# Side-chain chemistry at the interface of a minibinder with UPF0235 protein B7Y25_06790

The site considered here, on UPF0235 protein B7Y25_06790 from Pseudomonadota, posed a problem of mixed chemistry. Much of it consisted of loops, one rich in lysine and threonine, another combining hydrophobic side chains with acidic ones. A helical binder had to cover nonpolar surface while accommodating nearby charges and backbone groups. Every structure and effect described below was computed, and none was measured.

Target sequence: MTASFSSLFKKTTKGVTLRLKVSPRSRVSKITAIQDDEAPSTLDLFQEKILKVSLKEPPEKGRANAALLKLLSRTWKIPKTDLHLLTGETSSLKVLLIKGDPEDLQKTLEKWLAETSL

Starting binder sequence: SLRALKRSIIAEMSAPVLAYVRRNGVKSRSTLRAILDEFYNEAARRIDDDEFFAAVRAIVDRKLREVDDSSSSAELERVVEEFLREVYEAA

Folding the sequences together gives this model.
């Protein structure tokens, strides 16, 4: 484990955001990796790592998205109603907002990073 | 406090900018502009504060007027450092 909080997560005045890469129709539903973005923009000073997630559910009718939010809610112990897809509802590459107090969220997510085997 | 949170966000954003400058230098006024514009746009995505926005835009504009195409890389690098400090104080 080597990812720092700020390499994966961004504090905002509304909470915390992160980028996700989702693989639906997988054998298991789990967080699989923390990875560098392979296709950054030219002068991208704020390039961040991406959280990779596999999901058993298919992408149709929002089923993968619903499963994604459920998995992340259980993983971080954050209510599903505080998790919002800002972009990428129909794309494998997504931006998620975790709504809440950014300093409290940072403590929660740092604990998760320290405990996770990724 | 909200001010402390905004300053924390600016400090987090400043680290990668300073890392870029240390690794690459600031080779031209156009590179300086790109750095300041990207910082402004990222701050806009993270901080919901219109008054702060106006302040940061004013700082960007002023820093770009303080240099020209003859400015040395060392001078341009100092301008980035001054910009980050002023934005932090404005938060």
């Amino acid at each position: 484990m080597t990812a720092s909080f700020s390499s994966l997560f961004k504090k905002t005045t509304k909470g915390v955001t992160l980028r996700l890469k989702v693989s639906p129709r997988s054998r298991v539903s789990k967080i699989t990796a923390i990875q560098d973005d392979e296709a950054p923009s030219t002068l991208d000073l704020f390039q961040e790592k991406i959280l990779k997630v596999s999901l058993k559910e298919p992408p149709e009718k929002g089923r993968a998205n619903a499963a994604l939010l459920k998995l992340l809610s259980r993983t971080w112990k954050i209510p599903k109603t505080d998790l919002h897809l800002l972009t990428g509802e129909t794309s494998s590459l997504k931006v998620l907002l975790i709504k809440g107090d950014p300093e409290d969220l940072q403590k929660t997510l740092e604990k998760w990073l320290a405990e996770t085997s990724l | 406090s909200l001010r402390a949170l905004k300053r924390s966000i600016i400090a987090e954003m400043s680290a990668p900018v300073l890392a870029y400058v240390r690794r690459n230098g600031v080779k031209s006024r156009s590179t300086l502009r790109a750095i300041l514009d990207e910082f402004y746009n990222e701050a806009a995505r993270r901080i919901d504060d219109d008054e702060f926005f106006a302040a940061v835009r004013a700082i960007v504009d002023r820093k770009l007027r303080e240099v020209d195409d003859s400015s040395s890389s060392a001078e341009l690098e100092r301008v980035v450092e001054e910009f980050l400090r002023e934005v932090y104080e404005a938060a």

In the 91-residue starting design, helix 1 ran past target K11, T12, T13, P102 and F46, while helix 2 met target K10 and the L43–F46 stretch. Each candidate was made by mutating the working design, the best binder up to that point, and was compared with it.

## L5K/V17F/R46H

L5K/V17F/R46H was predicted to destabilize the complex severely, and no reliable binding arrangement emerged. In helix 1, L5 had rested against target T13 and P102, and V17 against target F46. In helix 2, R46 had hydrogen-bonded to target T13 and formed a salt bridge with target E48. Added charge, added bulk or the loss of arginine could each have been responsible.

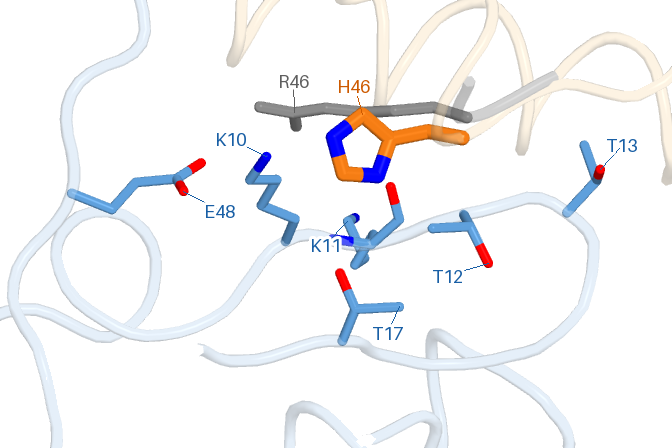
R46H overlaid on the earlier design's pose near target K10, T13 and E48, with the old side chain gray, the new one orange and target residues blue. Only one of the repeated predictions is pictured each time, with dashes for its possible hydrogen bonds; only those that persist from model to model count as bonds in the text.

## T31E/E38Q

The helix 2 pair T31E/E38Q was predicted to stabilize the complex. E31 reached target T42, whereas threonine had made no persistent contact. E38 had lain near the like-charged target D44; glutamine removed that charge, kept the hydrogen bond to the target L45 backbone and added one to the T42 backbone. Either mutation may have helped, and both entered the working design.

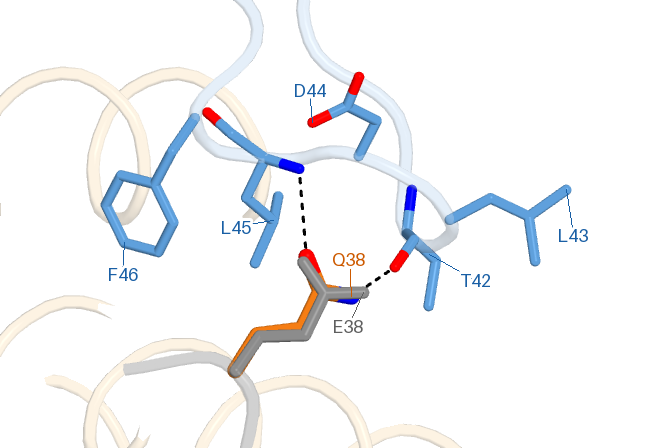
E38Q beside target T42, D44 and L45.

## L2Q/M13I/R46H

A large loss of stability was predicted for L2Q/M13I/R46H, which could not be placed on the target with confidence. In helix 1, L2 had grazed target T13 and M13 had touched target F46. R46H recurred, casting suspicion on the shorter histidine, but the accompanying mutations again prevented attribution.

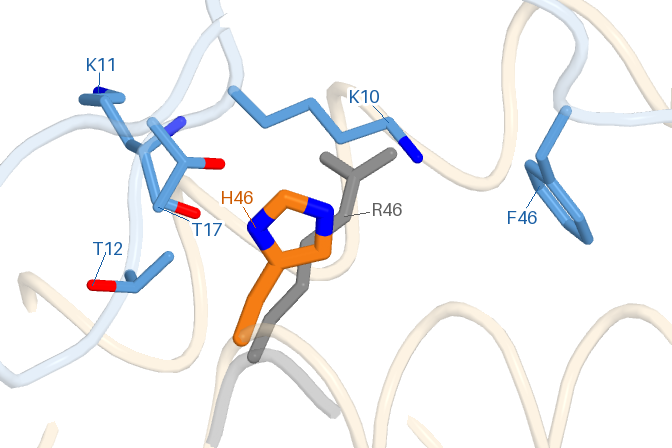
R46H overlaid on the earlier design's pose near target K10, K11 and T12.

## L2F

On its own, L2F was predicted to stabilize the complex. Where leucine, at the start of helix 1, had only brushed target T13, phenylalanine settled against it. The larger ring probably covered more of the threonine's surface. F2 was carried forward.

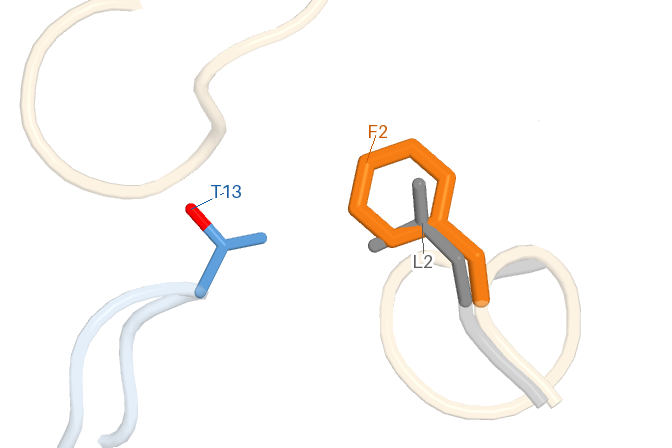
L2F next to target T13.

## L5I/F53N/V67T

Stabilization was also predicted for L5I/F53N/V67T. I5 kept leucine's contacts with target T13 and P102 but not K11, and binder S8 gained a hydrogen bond to target E103. Positions 53, in helix 3, and 67, in a loop, had no lasting target contact before or after. A better fit of the branched isoleucine was plausible, though it was not isolated. This candidate became the working design.

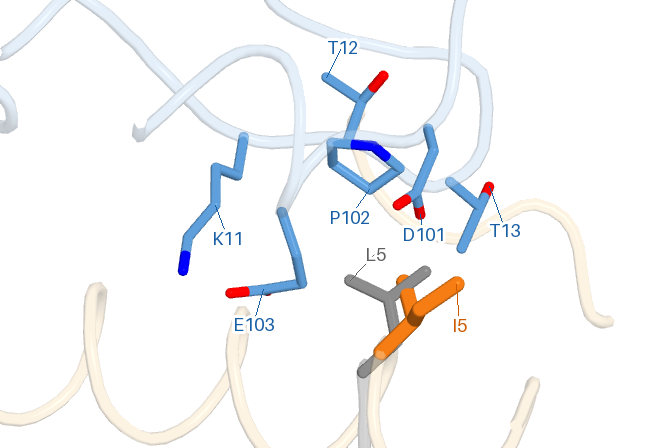
L5I among target K11, T13, P102 and E103.

## Q38E

The reversion Q38E was predicted to destabilize the complex. Glutamate touched target L45 and F46 but lost the hydrogen bonds to the target T42 and L45 backbone. An amide can donate hydrogen bonds whereas a carboxylate cannot, which probably suited glutamine to this acidic loop. Q38 was retained.

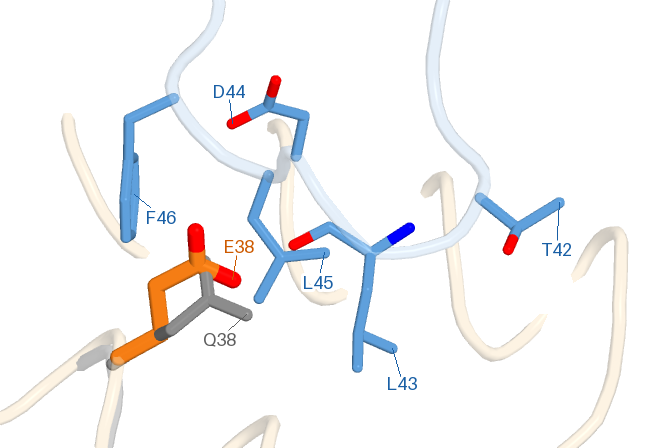
Q38E alongside target T42, D44, L45 and F46.

## I35L/F39L/D48E

For I35L/F39L/D48E, the prediction was strong destabilization. In helix 2, L35 only skimmed target L45, which isoleucine had contacted more fully, while L39 still met target F46. In the following loop, binder E48 lost the backbone hydrogen bond that aspartate had made with target T13. Small changes in shape thus appeared to loosen both ends of the site.

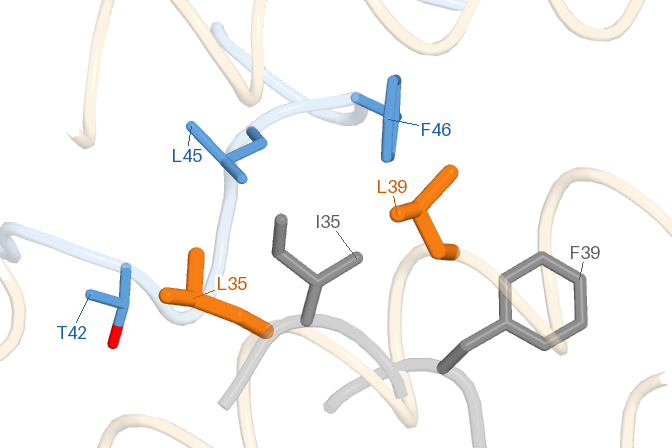
I35L and F39L facing target T42, L45 and F46.

## D48F

D48F was predicted to make the complex less stable. Phenylalanine preserved the backbone hydrogen bond to target T13 and reached target K14. However, binder E12 lost its contacts with target K11, and binder E42 came near the like-charged target E48. These shifts may have outweighed the new contact, and D48 stayed.

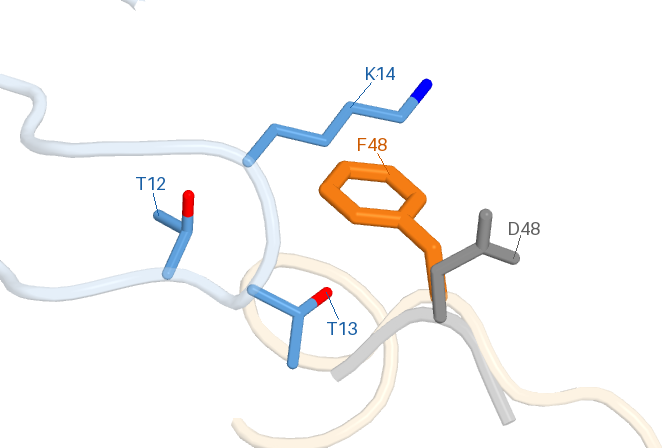
D48F near target T12, T13 and K14.

## S8D/Q38S

Together, S8D/Q38S were predicted to destabilize the complex greatly, leaving its geometry uncertain. S8, in helix 1, had hydrogen-bonded to target K11 and E103. Aspartate might have been repelled by E103, and serine at 38 was probably too short to replace glutamine against the target backbone.

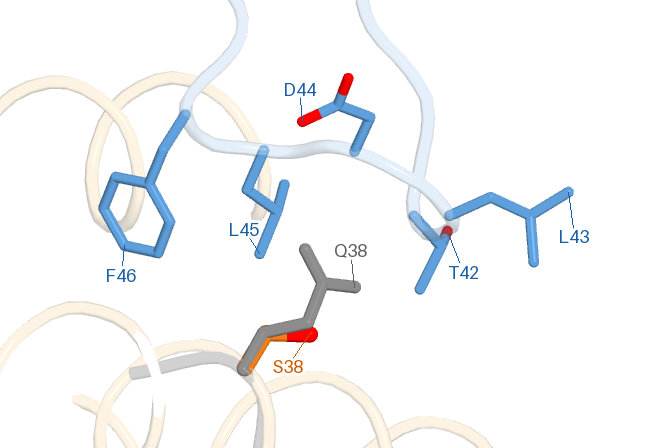
Q38S overlaid on the earlier design's pose near target T42 and L45.

## S8N

Predicted stability was essentially unchanged by S8N. Asparagine gave up the hydrogen bond to target K11 but kept the one to E103 and lay against that residue, while binder D48 gained contact with target K14. Another neutral polar side chain therefore seemed acceptable, although the working design kept serine.

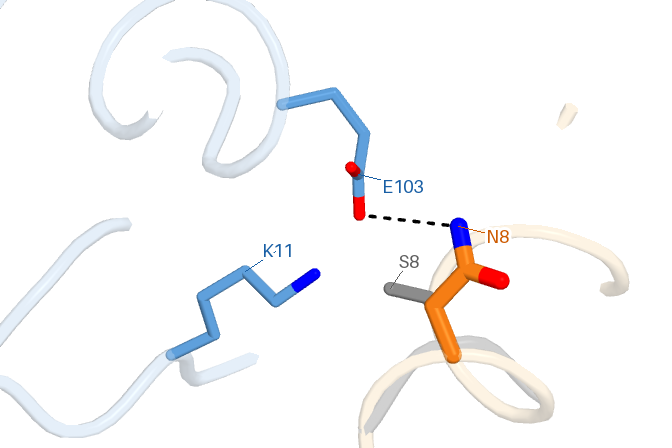
S8N with target K11 and E103.

## F2Y/I5L/E42I

F2Y/I5L/E42I was predicted to destabilize the complex sharply and yielded no dependable model of binding. F2 and I5 had both contacted target T13, while E42, in helix 2, had formed a salt bridge with target K10 and lain against F46. Isoleucine could not supply that charge, although the helix 1 mutations may also have contributed.

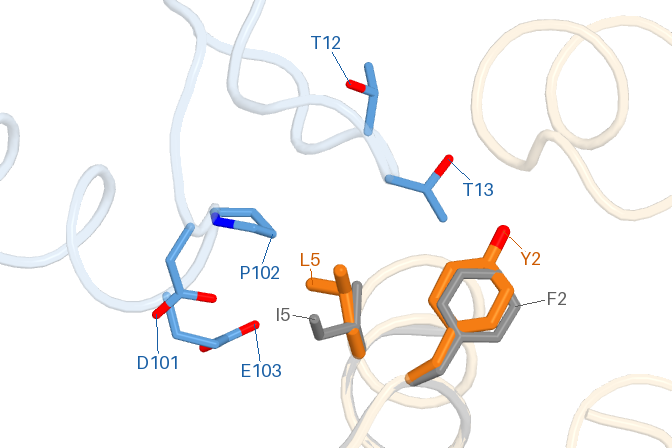
I5L and F2Y overlaid on the earlier design's pose near target T13 and P102.

## M13F/Y20L/R46S

Severe destabilization was predicted for M13F/Y20L/R46S, again without a trustworthy placement. M13 had met target F46, and Y20, further along helix 1, had touched target S41, T42 and L45 and hydrogen-bonded to T42. Leucine lacked tyrosine's hydroxyl, and serine lacked the reach of R46 along target K10 and T12. The individual costs could not be separated.

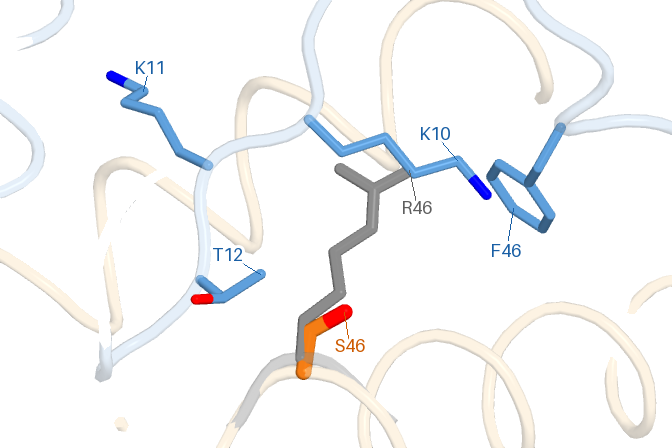
R46S overlaid on the earlier design's pose near target K10 and T12.

## E42Q

E42Q alone was predicted to destabilize the complex drastically, and no convincing interface remained. Glutamine is nearly the same size as glutamate but cannot form the salt bridge with target K10. The charge at this position therefore appeared to be central to the interface.

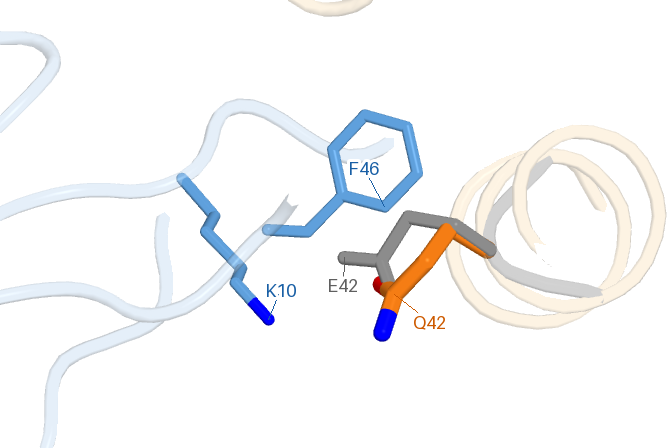
E42Q overlaid on the earlier design's pose near target K10 and F46.

## I5S/I9F

The helix 1 pair I5S/I9F was predicted to lower stability substantially. S5 no longer reached target T13 or P102, whereas F9 kept isoleucine's contacts with target K11, T12 and T13. Binder S8 lost its hydrogen bonds to target K11 and E103. New contacts from helix 2, including a salt bridge between binder R45 and target E48, apparently did not compensate.

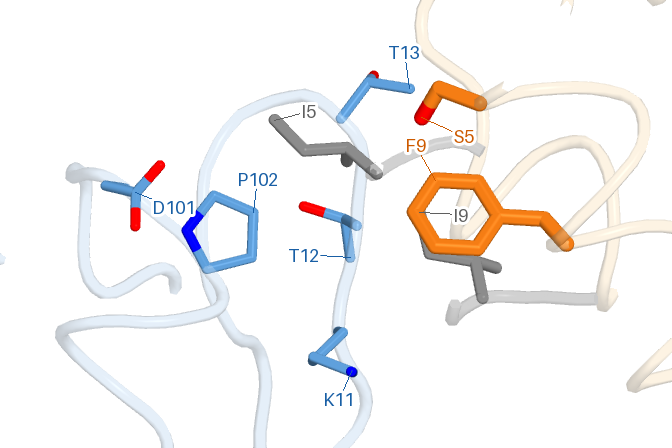
I9F and I5S beside target K11, T12, T13 and P102.

## P16K/I47L

P16K/I47L was likewise predicted to destabilize the complex considerably. K16, in helix 1, kept proline's contact with target F46 and added a hydrogen bond to the target S6 backbone, and the loop residue L47 still touched target T13. Yet binder I9 lost contact with target T13, and binder E12 with target K11, suggesting that helix 1 had shifted.

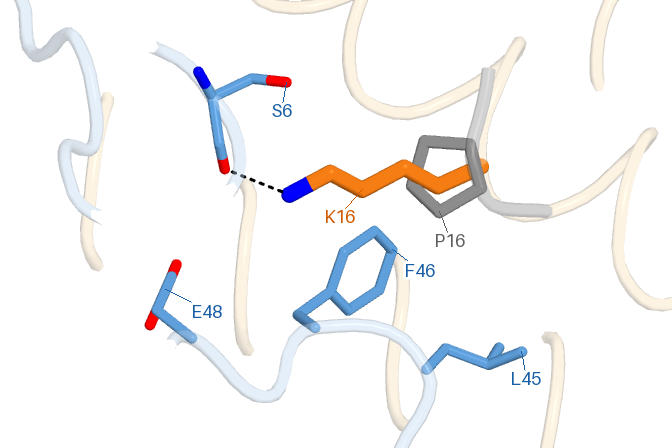
P16K near target S6 and F46.

## E31Q/E42D

A steep fall in stability was predicted for E31Q/E42D. Q31 lost glutamate's hydrogen bond and contact with target T42. D42 kept the negative charge but made no salt bridge with target K10 and scarcely reached F46. Binder M13 also parted from target F46, and binder Q38 lost its bond to the target L45 backbone. Length as well as charge seemed to matter at 42, though E31Q may have shared the cost.

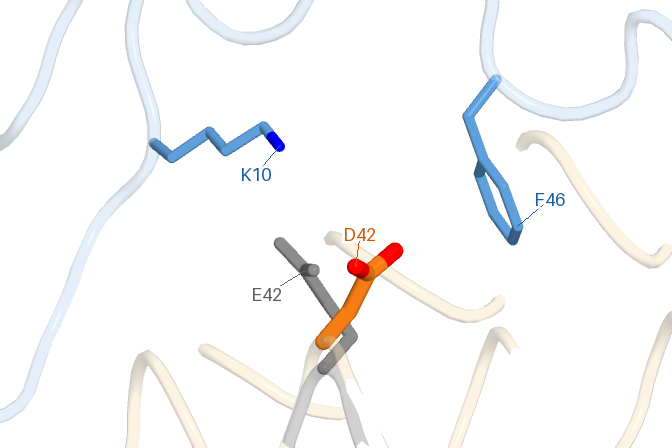
E42D with target K10 and F46.

## E12R/Q38M

E12R/Q38M was predicted to destabilize the complex markedly. R12, in helix 1, brought a positive charge close to target K11 and lost glutamate's hydrogen bond to that residue's backbone. M38 lay against target D44, L45 and F46 but made none of glutamine's backbone hydrogen bonds. Both repulsion and the loss of polar pairing were plausible causes.

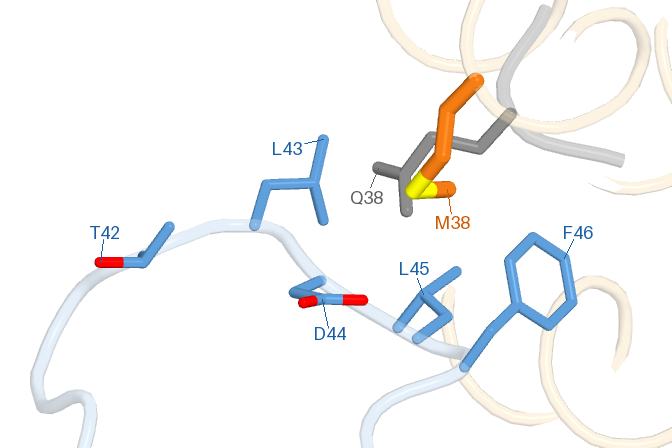
Q38M against target D44, L45 and F46.

## The final design and the preferences of the site

The best design overall carried L2F/L5I/T31E/E38Q/F53N/V67T. It was predicted to form a far more stable complex than the starting design, and its interface was modelled with confidence.

Final binder sequence: SFRAIKRSIIAEMSAPVLAYVRRNGVKSRSELRAILDQFYNEAARRIDDDEFNAAVRAIVDRKLRETDDSSSSAELERVVEEFLREVYEAA

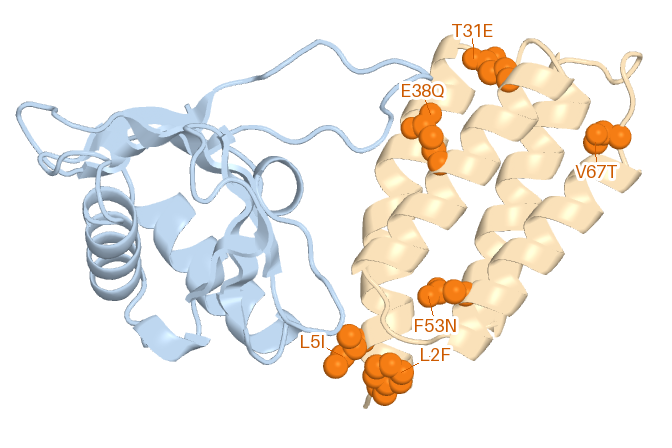
The whole final complex, with the target pale blue, the binder pale orange and side chains that differ from the start as orange spheres.

Single mutations gave the clearest guidance. The predictions favored glutamate at binder position 42, paired with target K10, and glutamine at 38, bonded to the target T42 and L45 backbone. They also favored phenylalanine over leucine at 2, against target T13, and aspartate over phenylalanine at 48. Either serine or asparagine served at 8, beside target E103.

The remaining preferences rested on modelled contacts and combined mutations, and were less certain. They pointed to hydrophobic binder residues I5, I9 and I47 around target T13, and to M13, P16, V17, I35 and F39 around target L45 and F46. Binder Y20 and E31 supplied hydrogen bonds to target T42, while binder E12 and R46 held the target K10–T13 loop.

The predictions argued against neutralizing binder E42 or making position 38 acidic. More tentatively, they disfavored shortening E42 or R46, placing a polar residue at 5, putting a positive charge at 12 beside target K11, and trading the hydrogen bonds of Q38 for nonpolar contact.